User: The target is a DUF4157 domain-containing protein from unclassified Caudoviricetes, possibly just one domain of it.

Target sequence: MVIWESFARLLAKKVLGLLAREYMEYEGEKVEILFVRRLIPGWAWAQTWGRVILVRADHGDENSLNFLLRHEVVHVRQWKKYGFFFPFAYLFSSVKAFLSGKHPYYDNEFEAEAYKRG

Starting binder: QTVFERLAEKFAAQYSPEERAEQARRARELGERTGRERLLALVDEFEAKNTPAAFMRLFSETMAEERRQ

Predicted starting complex, target first:
Amino acid sequence: MVIWESFARLLAKKVLGLLAREYMEYEGEKVEILFVRRLIPGWAWAQTWGRVILVRADHGDENSLNFLLRHEVVHVRQWKKYGFFFPFAYLFSSVKAFLSGKHPYYDNEFEAEAYKRG
Amino acid sequence: QTVFERLAEKFAAQYSPEERAEQARRARELGERTGRERLLALVDEFEAKNTPAAFMRLFSETMAEERRQ
């Protein structure tokens, strides 16, 4: 998990246009929030790497930030459960959904949980 | 203090008062050029209150408008 967090910080600094960072507790989880100019893919508003949450700077206001963080904090909990292997578990779930004729994102079990619980 | 307010404090601290004023000037020019009343309202709020939260809302809306162009 620490390796993925370090990659996310480096990517934010070198590629994503890091604007600000803050450590805080959100809904019982200690998280690091990185405010960035852009994300990969370009349509993404937020993205979670371990306990590091990337949030796109043009997301809006207090309400949009909270909406995004409620979703992403579920991913933080999933990361804590699977550790280093979470990206592989996530990929497997997407592949399974795709091969079943379902949507690789919306029918990914981790995304479905984040939408339900977030 | 909300999560947004805490993040806004860290964000705004990276800008001098002069840099924040320049961002507000550019945002007003953009709002006037595009006719975006919400952006102009956020500029007015920031100039009146001069808070980190007002600055971050202004910055976010400015970026959103720039992406629309």

Where do they meet?

Advisor: Binder helix 1 lies along target strands carrying L19, A20, E22, M24, Y26 and F35, and reaches the target helix at E62 and L65. Binder helix 4 meets target F35, R37, R56 and the loop from A57 to D61. Nothing here is measured in a lab: the structures are computed, and each effect is judged by how a prediction model rates the interface. Each variant is made from, and compared with, the best design so far, the incumbent.

User: Binder F4 rests against target D61, E62 and L65. What does F4K do?

Advisor: Predicted affinity decreases sharply, and the model cannot place the binder with confidence. Lysine might seem suited to the acidic neighbors, but the ring's nonpolar surface probably matters more.

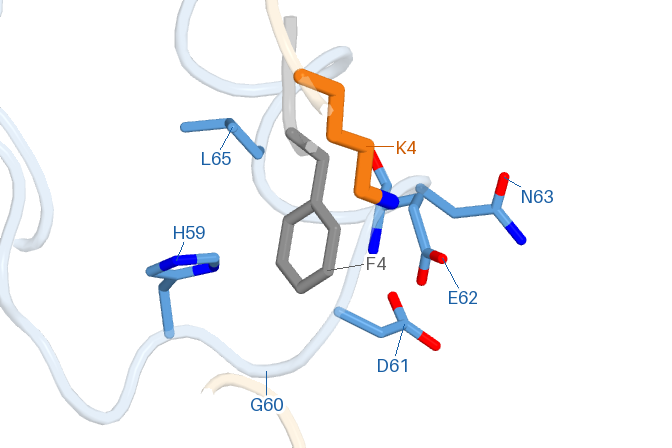
F4K, laid onto the earlier pose, near target D61, E62 and L65, with the old side chain gray, the new one orange and target residues blue. Each close-up shows one of several predicted models, with close polar atoms joined by dashes; the description keeps to bonds found in a majority of the models.

User: What about V3K? The valine touches target M24 and Y26.

Advisor: It comes out far behind in the prediction, with no reliable pose. Methionine and tyrosine offer a largely nonpolar surface, which likely suits a compact hydrophobic residue better than a long charged one.

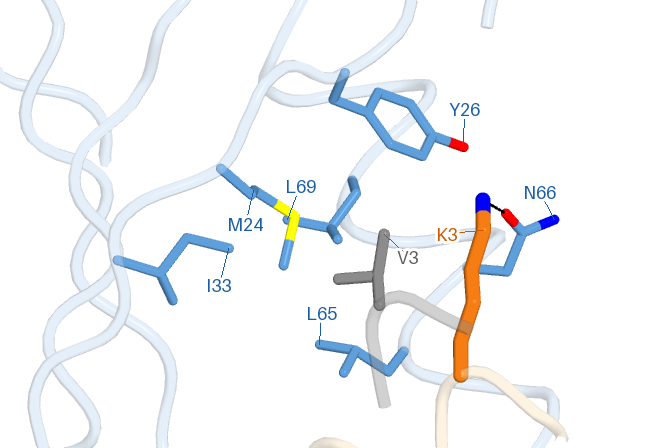
V3K beside target M24, Y26 and L65.

User: In helix 4, binder M56 leans on target F35. How does M56Q fare?

Advisor: Predicted affinity decreases greatly, and the binder's placement becomes uncertain. Glutamine is about as long as methionine, so the likely problem is putting a polar amide against an aromatic ring.

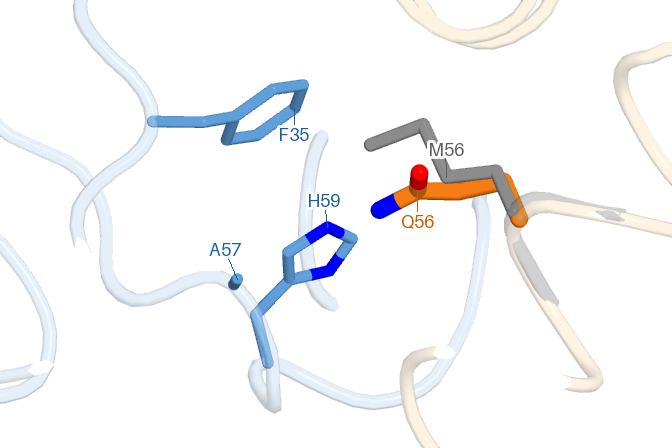
M56Q with target F35, A57 and H59.

User: Binder F11 covers target L19, A20 and F35. And F11W?

Advisor: That variant falls far behind in the prediction and has no trustworthy pose. Tryptophan is still aromatic, but its larger ring system may not fit the space between the two chains.

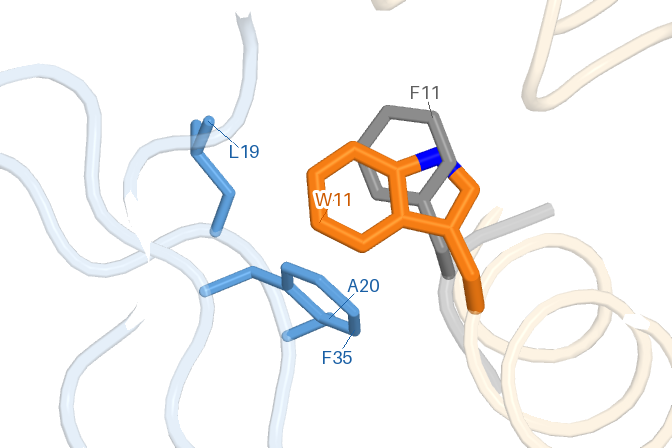
F11W next to target L19, A20 and F35.

User: What happens with L7D, where the leucine contacts target I33 and F35?

Advisor: There is a large decrease in predicted affinity, and no convincing complex emerges. Aspartate would presumably bury a charge against hydrophobic side chains that cannot compensate for the water it loses.

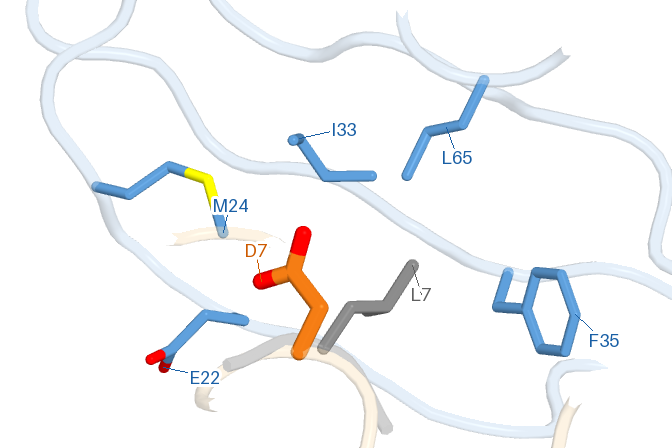
L7D, laid onto the earlier pose, near target M24, I33 and F35.

User: Binder M63 lies against target R37, A57 and D58. What does M63E give?

Advisor: The prediction puts it far behind, without a dependable pose. Although target R37 could attract a glutamate, target D58 could repel it, and methionine's flexible nonpolar packing is probably hard to replace.

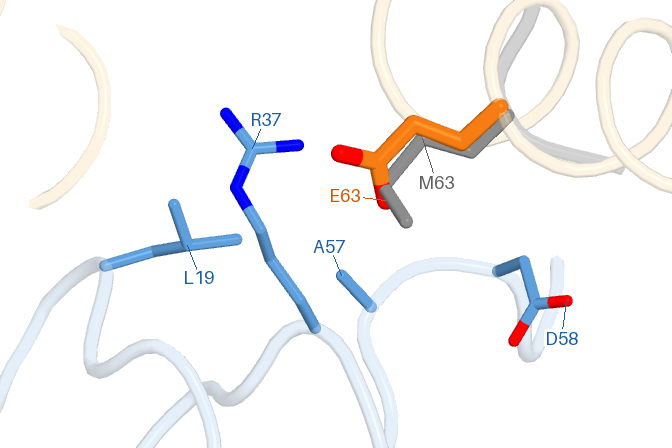
M63E, laid onto the earlier pose, among target R37, A57 and D58.

User: Binder R67 touches target R56, a like charge, and forms a salt bridge with target D58. What about R67K?

Advisor: Predicted affinity decreases. The lysine keeps the salt bridge and adds a hydrogen bond to the backbone of target R37, but stops packing on target R56 while staying near its charge. Farther off, binder R6 loses its bonds to target E22 and Y23. Arginine's flat end may stack against another arginine in a way lysine cannot.

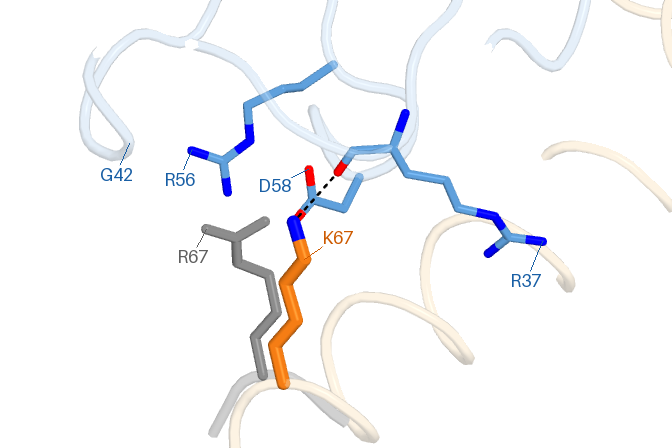
R67K with target R37, R56 and D58.

User: Binder S60 sits against target G60 and hydrogen bonds to the backbone of target A57 and G60. How does S60L do?

Advisor: It comes out far behind in the prediction, and the model finds no firm placement. Leucine has no hydroxyl for those bonds and is probably too bulky this close to the loop.

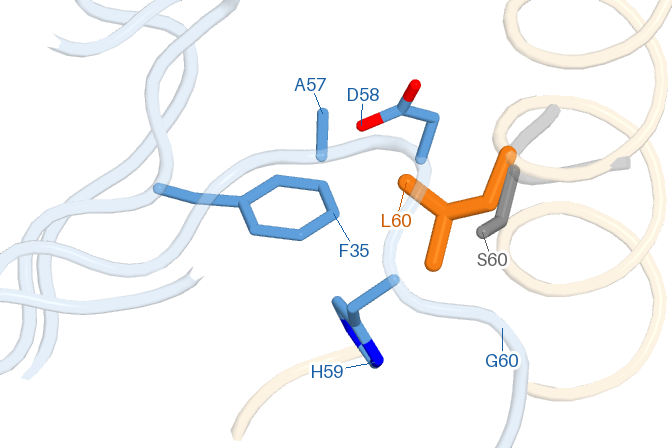
S60L, laid onto the earlier pose, by target A57, D58, H59 and G60.

User: Back at binder V3, on target M24 and Y26, what does V3E do?

Advisor: Predicted affinity decreases steeply, with no credible pose. Both charges now fare badly here, which suggests that the patch prefers an uncharged partner.

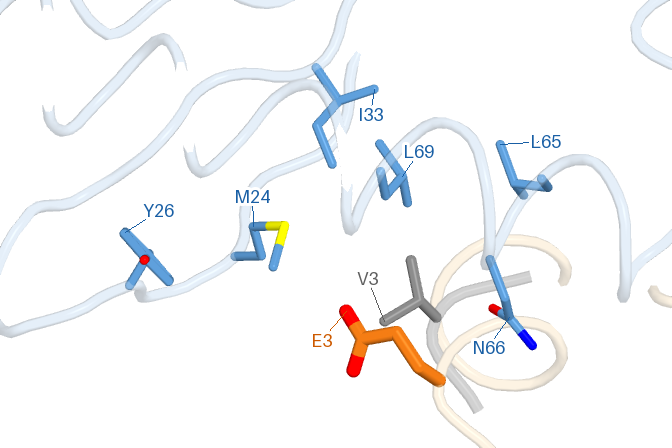
V3E beside target M24, Y26 and L65.

User: Binder F59 contacts target L19. What is the effect of F59L?

Advisor: The variant trails far behind in the prediction, and its pose is unresolved. Hydrophobicity alone seems insufficient; leucine may lack the ring's reach and breadth.

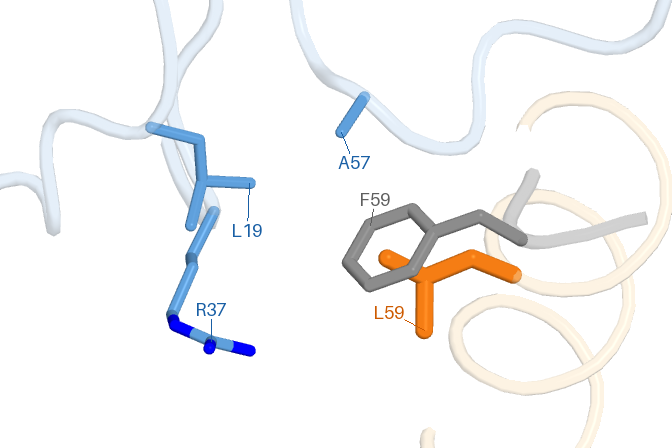
F59L near target L19, R37 and A57.

User: Binder R6 makes a salt bridge with target E22, bonds to the backbone of target Y23 and touches target M24. What about R6Y?

Advisor: Predicted affinity increases, and R6Y becomes the incumbent. Tyrosine gives up the salt bridge but keeps the backbone hydrogen bond and the contact with target M24. Binder L7 now reaches target M24 too, while binder Q14 moves its backbone bond from target L19 to R21. A rigid ring may cover the methionine and position a hydrogen bond donor better than flexible arginine does.

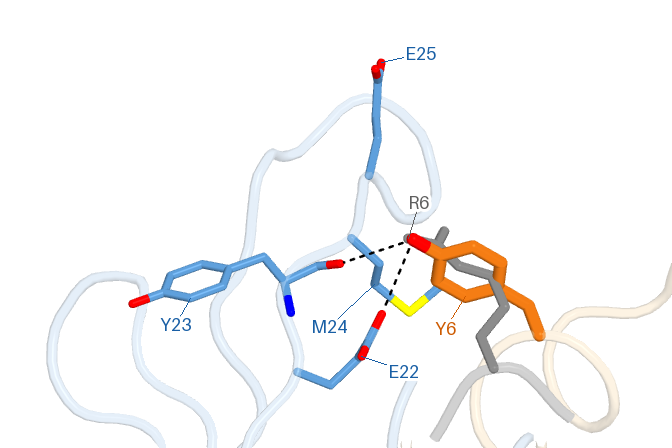
R6Y along target E22, Y23 and M24.

User: In this incumbent, binder S60 still bonds to the backbone of target A57 and G60. What does S60L do in this setting?

Advisor: Again the decrease in predicted affinity is large, and no pose is reliable. The repeat on a different background supports the idea that this spot needs a small polar side chain.

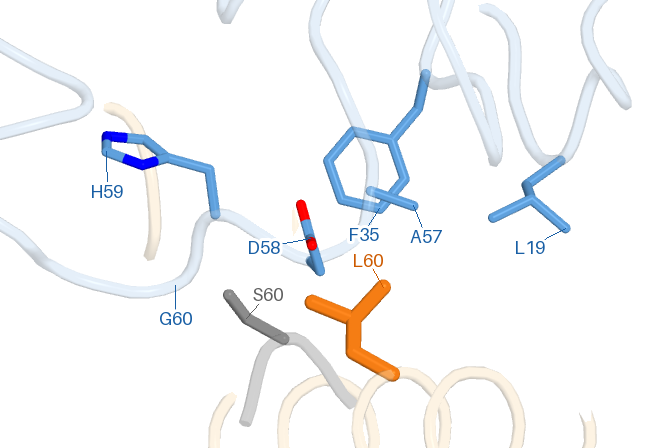
S60L by target A57, D58, H59 and G60.

User: Binder A64 only grazes target D58. How does A64P fare?

Advisor: It lands far behind in the prediction, with the binder's position in doubt. So slight a contact hardly explains that. More likely, proline disrupts helix 4, which carries binder S60, M63 and R67.

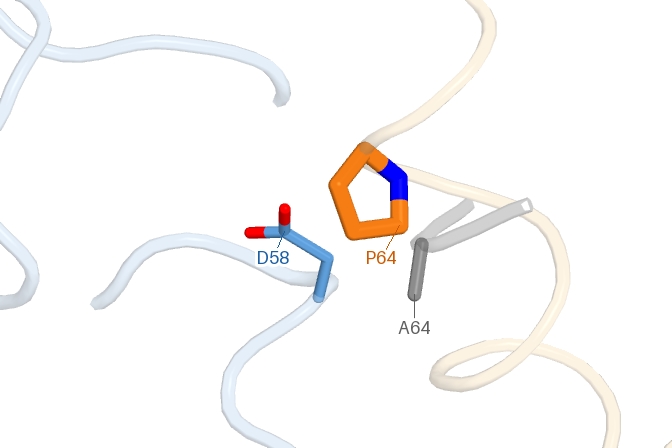
A64P, laid onto the earlier pose, near target D58.

User: Binder Y15, in the loop after helix 1, hydrogen bonds to the backbone of target L19. And Y15N?

Advisor: Predicted affinity decreases substantially. The asparagine makes no lasting contact with the target. It can form hydrogen bonds, but is probably too short to reach that backbone.

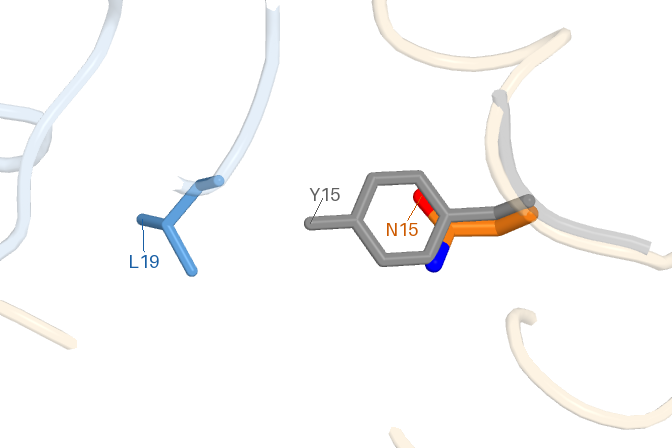
Y15N near target L19.

User: What about Y6N? The tyrosine bonds to the backbone of target Y23 and lies on target M24.

Advisor: This one comes out behind in the prediction. Asparagine holds no consistent target contact, and although binder K10 takes over the bond to target Y23, that apparently does not make up for losing the ring.

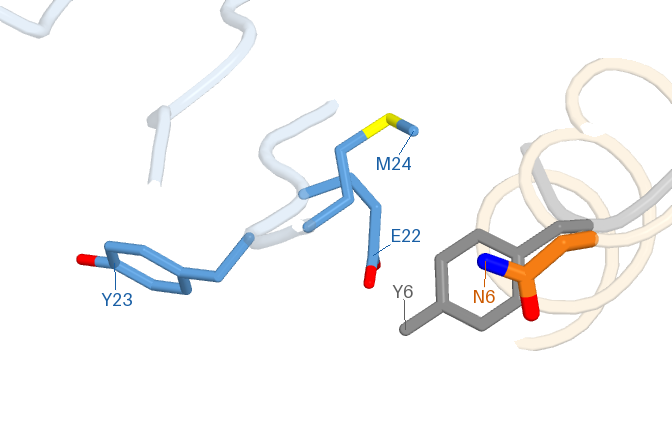
Y6N along target E22, Y23 and M24.

User: Returning to binder Y15 and its bond to the backbone of target L19, what does Y15R do?

Advisor: It comes out ahead in the prediction, so the incumbent now carries R6Y/Y15R. Arginine keeps that bond, consistent with a need for a long hydrogen bond donor. Elsewhere, binder T2 gains a hydrogen bond to target E62, binder L7 contacts target F35 and binder M63 contacts target R37, while binder F4 leaves target L65. The local contact alone does not explain the gain; a small resettling of the whole binder may contribute.

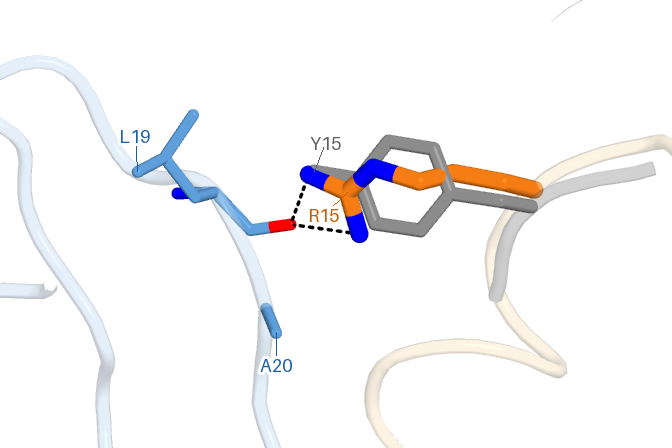
Y15R near target L19 and A20.

User: Binder V3 still rests on target M24 and Y26. What happens with V3Y?

Advisor: Predicted affinity decreases. Tyrosine keeps target Y26 but leaves M24, reaching instead to target N66 and L69 and bonding to the backbone of target E62 and N66. Meanwhile, binder T2 loses its bond to target E62, and binder Y6 loses target E22. The larger ring probably nudges helix 1 out of place, so new contacts need not mean a better fit.

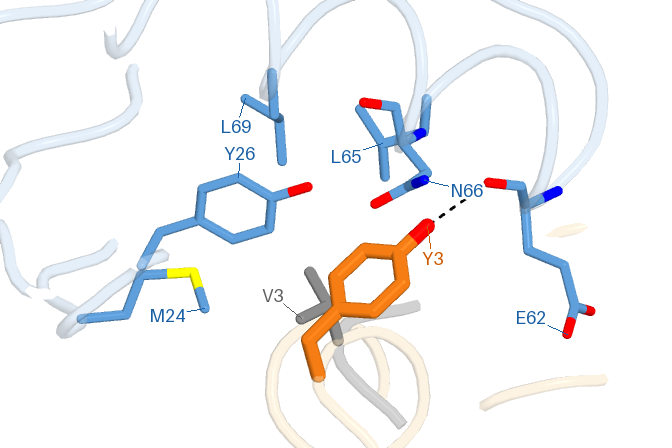
V3Y among target M24, Y26, E62, N66 and L69.

User: Binder Y6 now packs against target E22 and M24, and hydrogen bonds to target E22 and the backbone of Y23. What does going back with Y6R do?

Advisor: The prediction places it far behind. Arginine merely brushes target M24 and E25, and the original salt bridge does not return. Binder T2 and R67 also lose hydrogen bonds. Tyrosine outranks arginine on both backgrounds, which suggests that a ring with a hydroxyl serves better here than a positive charge.

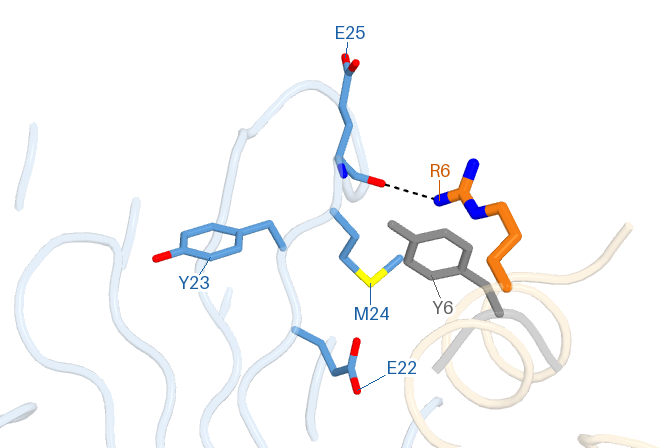
Y6R along target E22, Y23, M24 and E25.

User: Binder Q14 touches target A20 and bonds to the backbone of target R21. How does Q14N do?

Advisor: Predicted affinity decreases by a wide margin. Asparagine hardly reaches target A20, the bond to target R21 disappears, and neighboring binder R15 loses its bond to target L19. The amide is unchanged but the chain is one carbon shorter, so reach is the likely issue.

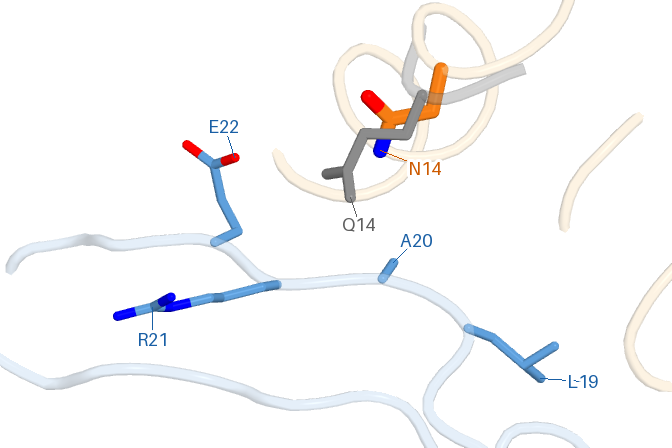
Q14N beside target L19, A20 and R21.

User: Which design is best overall?

Advisor: R6Y/Y15R, which comes out far ahead of the start in the prediction and has a confidently modelled interface.

Final binder: QTVFEYLAEKFAAQRSPEERAEQARRARELGERTGRERLLALVDEFEAKNTPAAFMRLFSETMAEERRQ

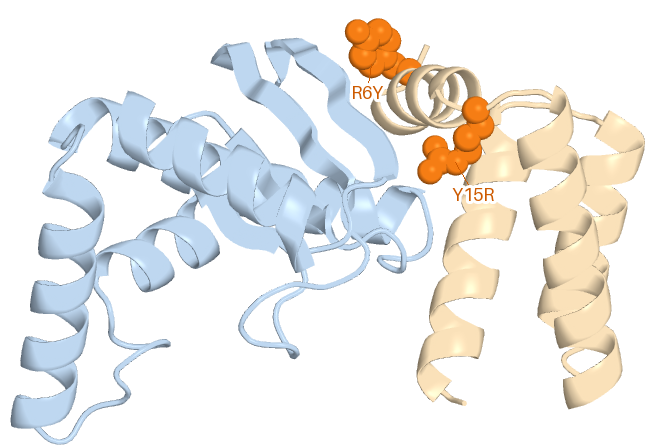
The whole final complex, with the target pale blue, the binder pale orange and the side chains that differ from the start as orange spheres.

User: So what does this target want from a binder?

Advisor: The predictions favor a closely fitted nonpolar core. On the binder, that means compact V3 against target M24 and Y26, L7 and M56 against target F35, and M63 over target A57 and its charged neighbors. Phenylalanine is preferred at binder 4, by target E62, at binder 11, on target A20 and F35, and at binder 59, on target L19.

Around that core, they favor side chains sized to hydrogen bond with the target's backbone: binder Y6 to target Y23, binder Q14 to target R21, binder R15 to target L19, and the small binder S60 to target A57 and G60. Arginine is preferred over lysine at binder 67, beside target R56 and D58.

They disfavor charged or polar replacements in the core, even near an opposite charge, along with extra bulk at binder 3, 11 and 60, shorter side chains at binder 6, 14, 15 and 59, and proline at binder 64 within helix 4.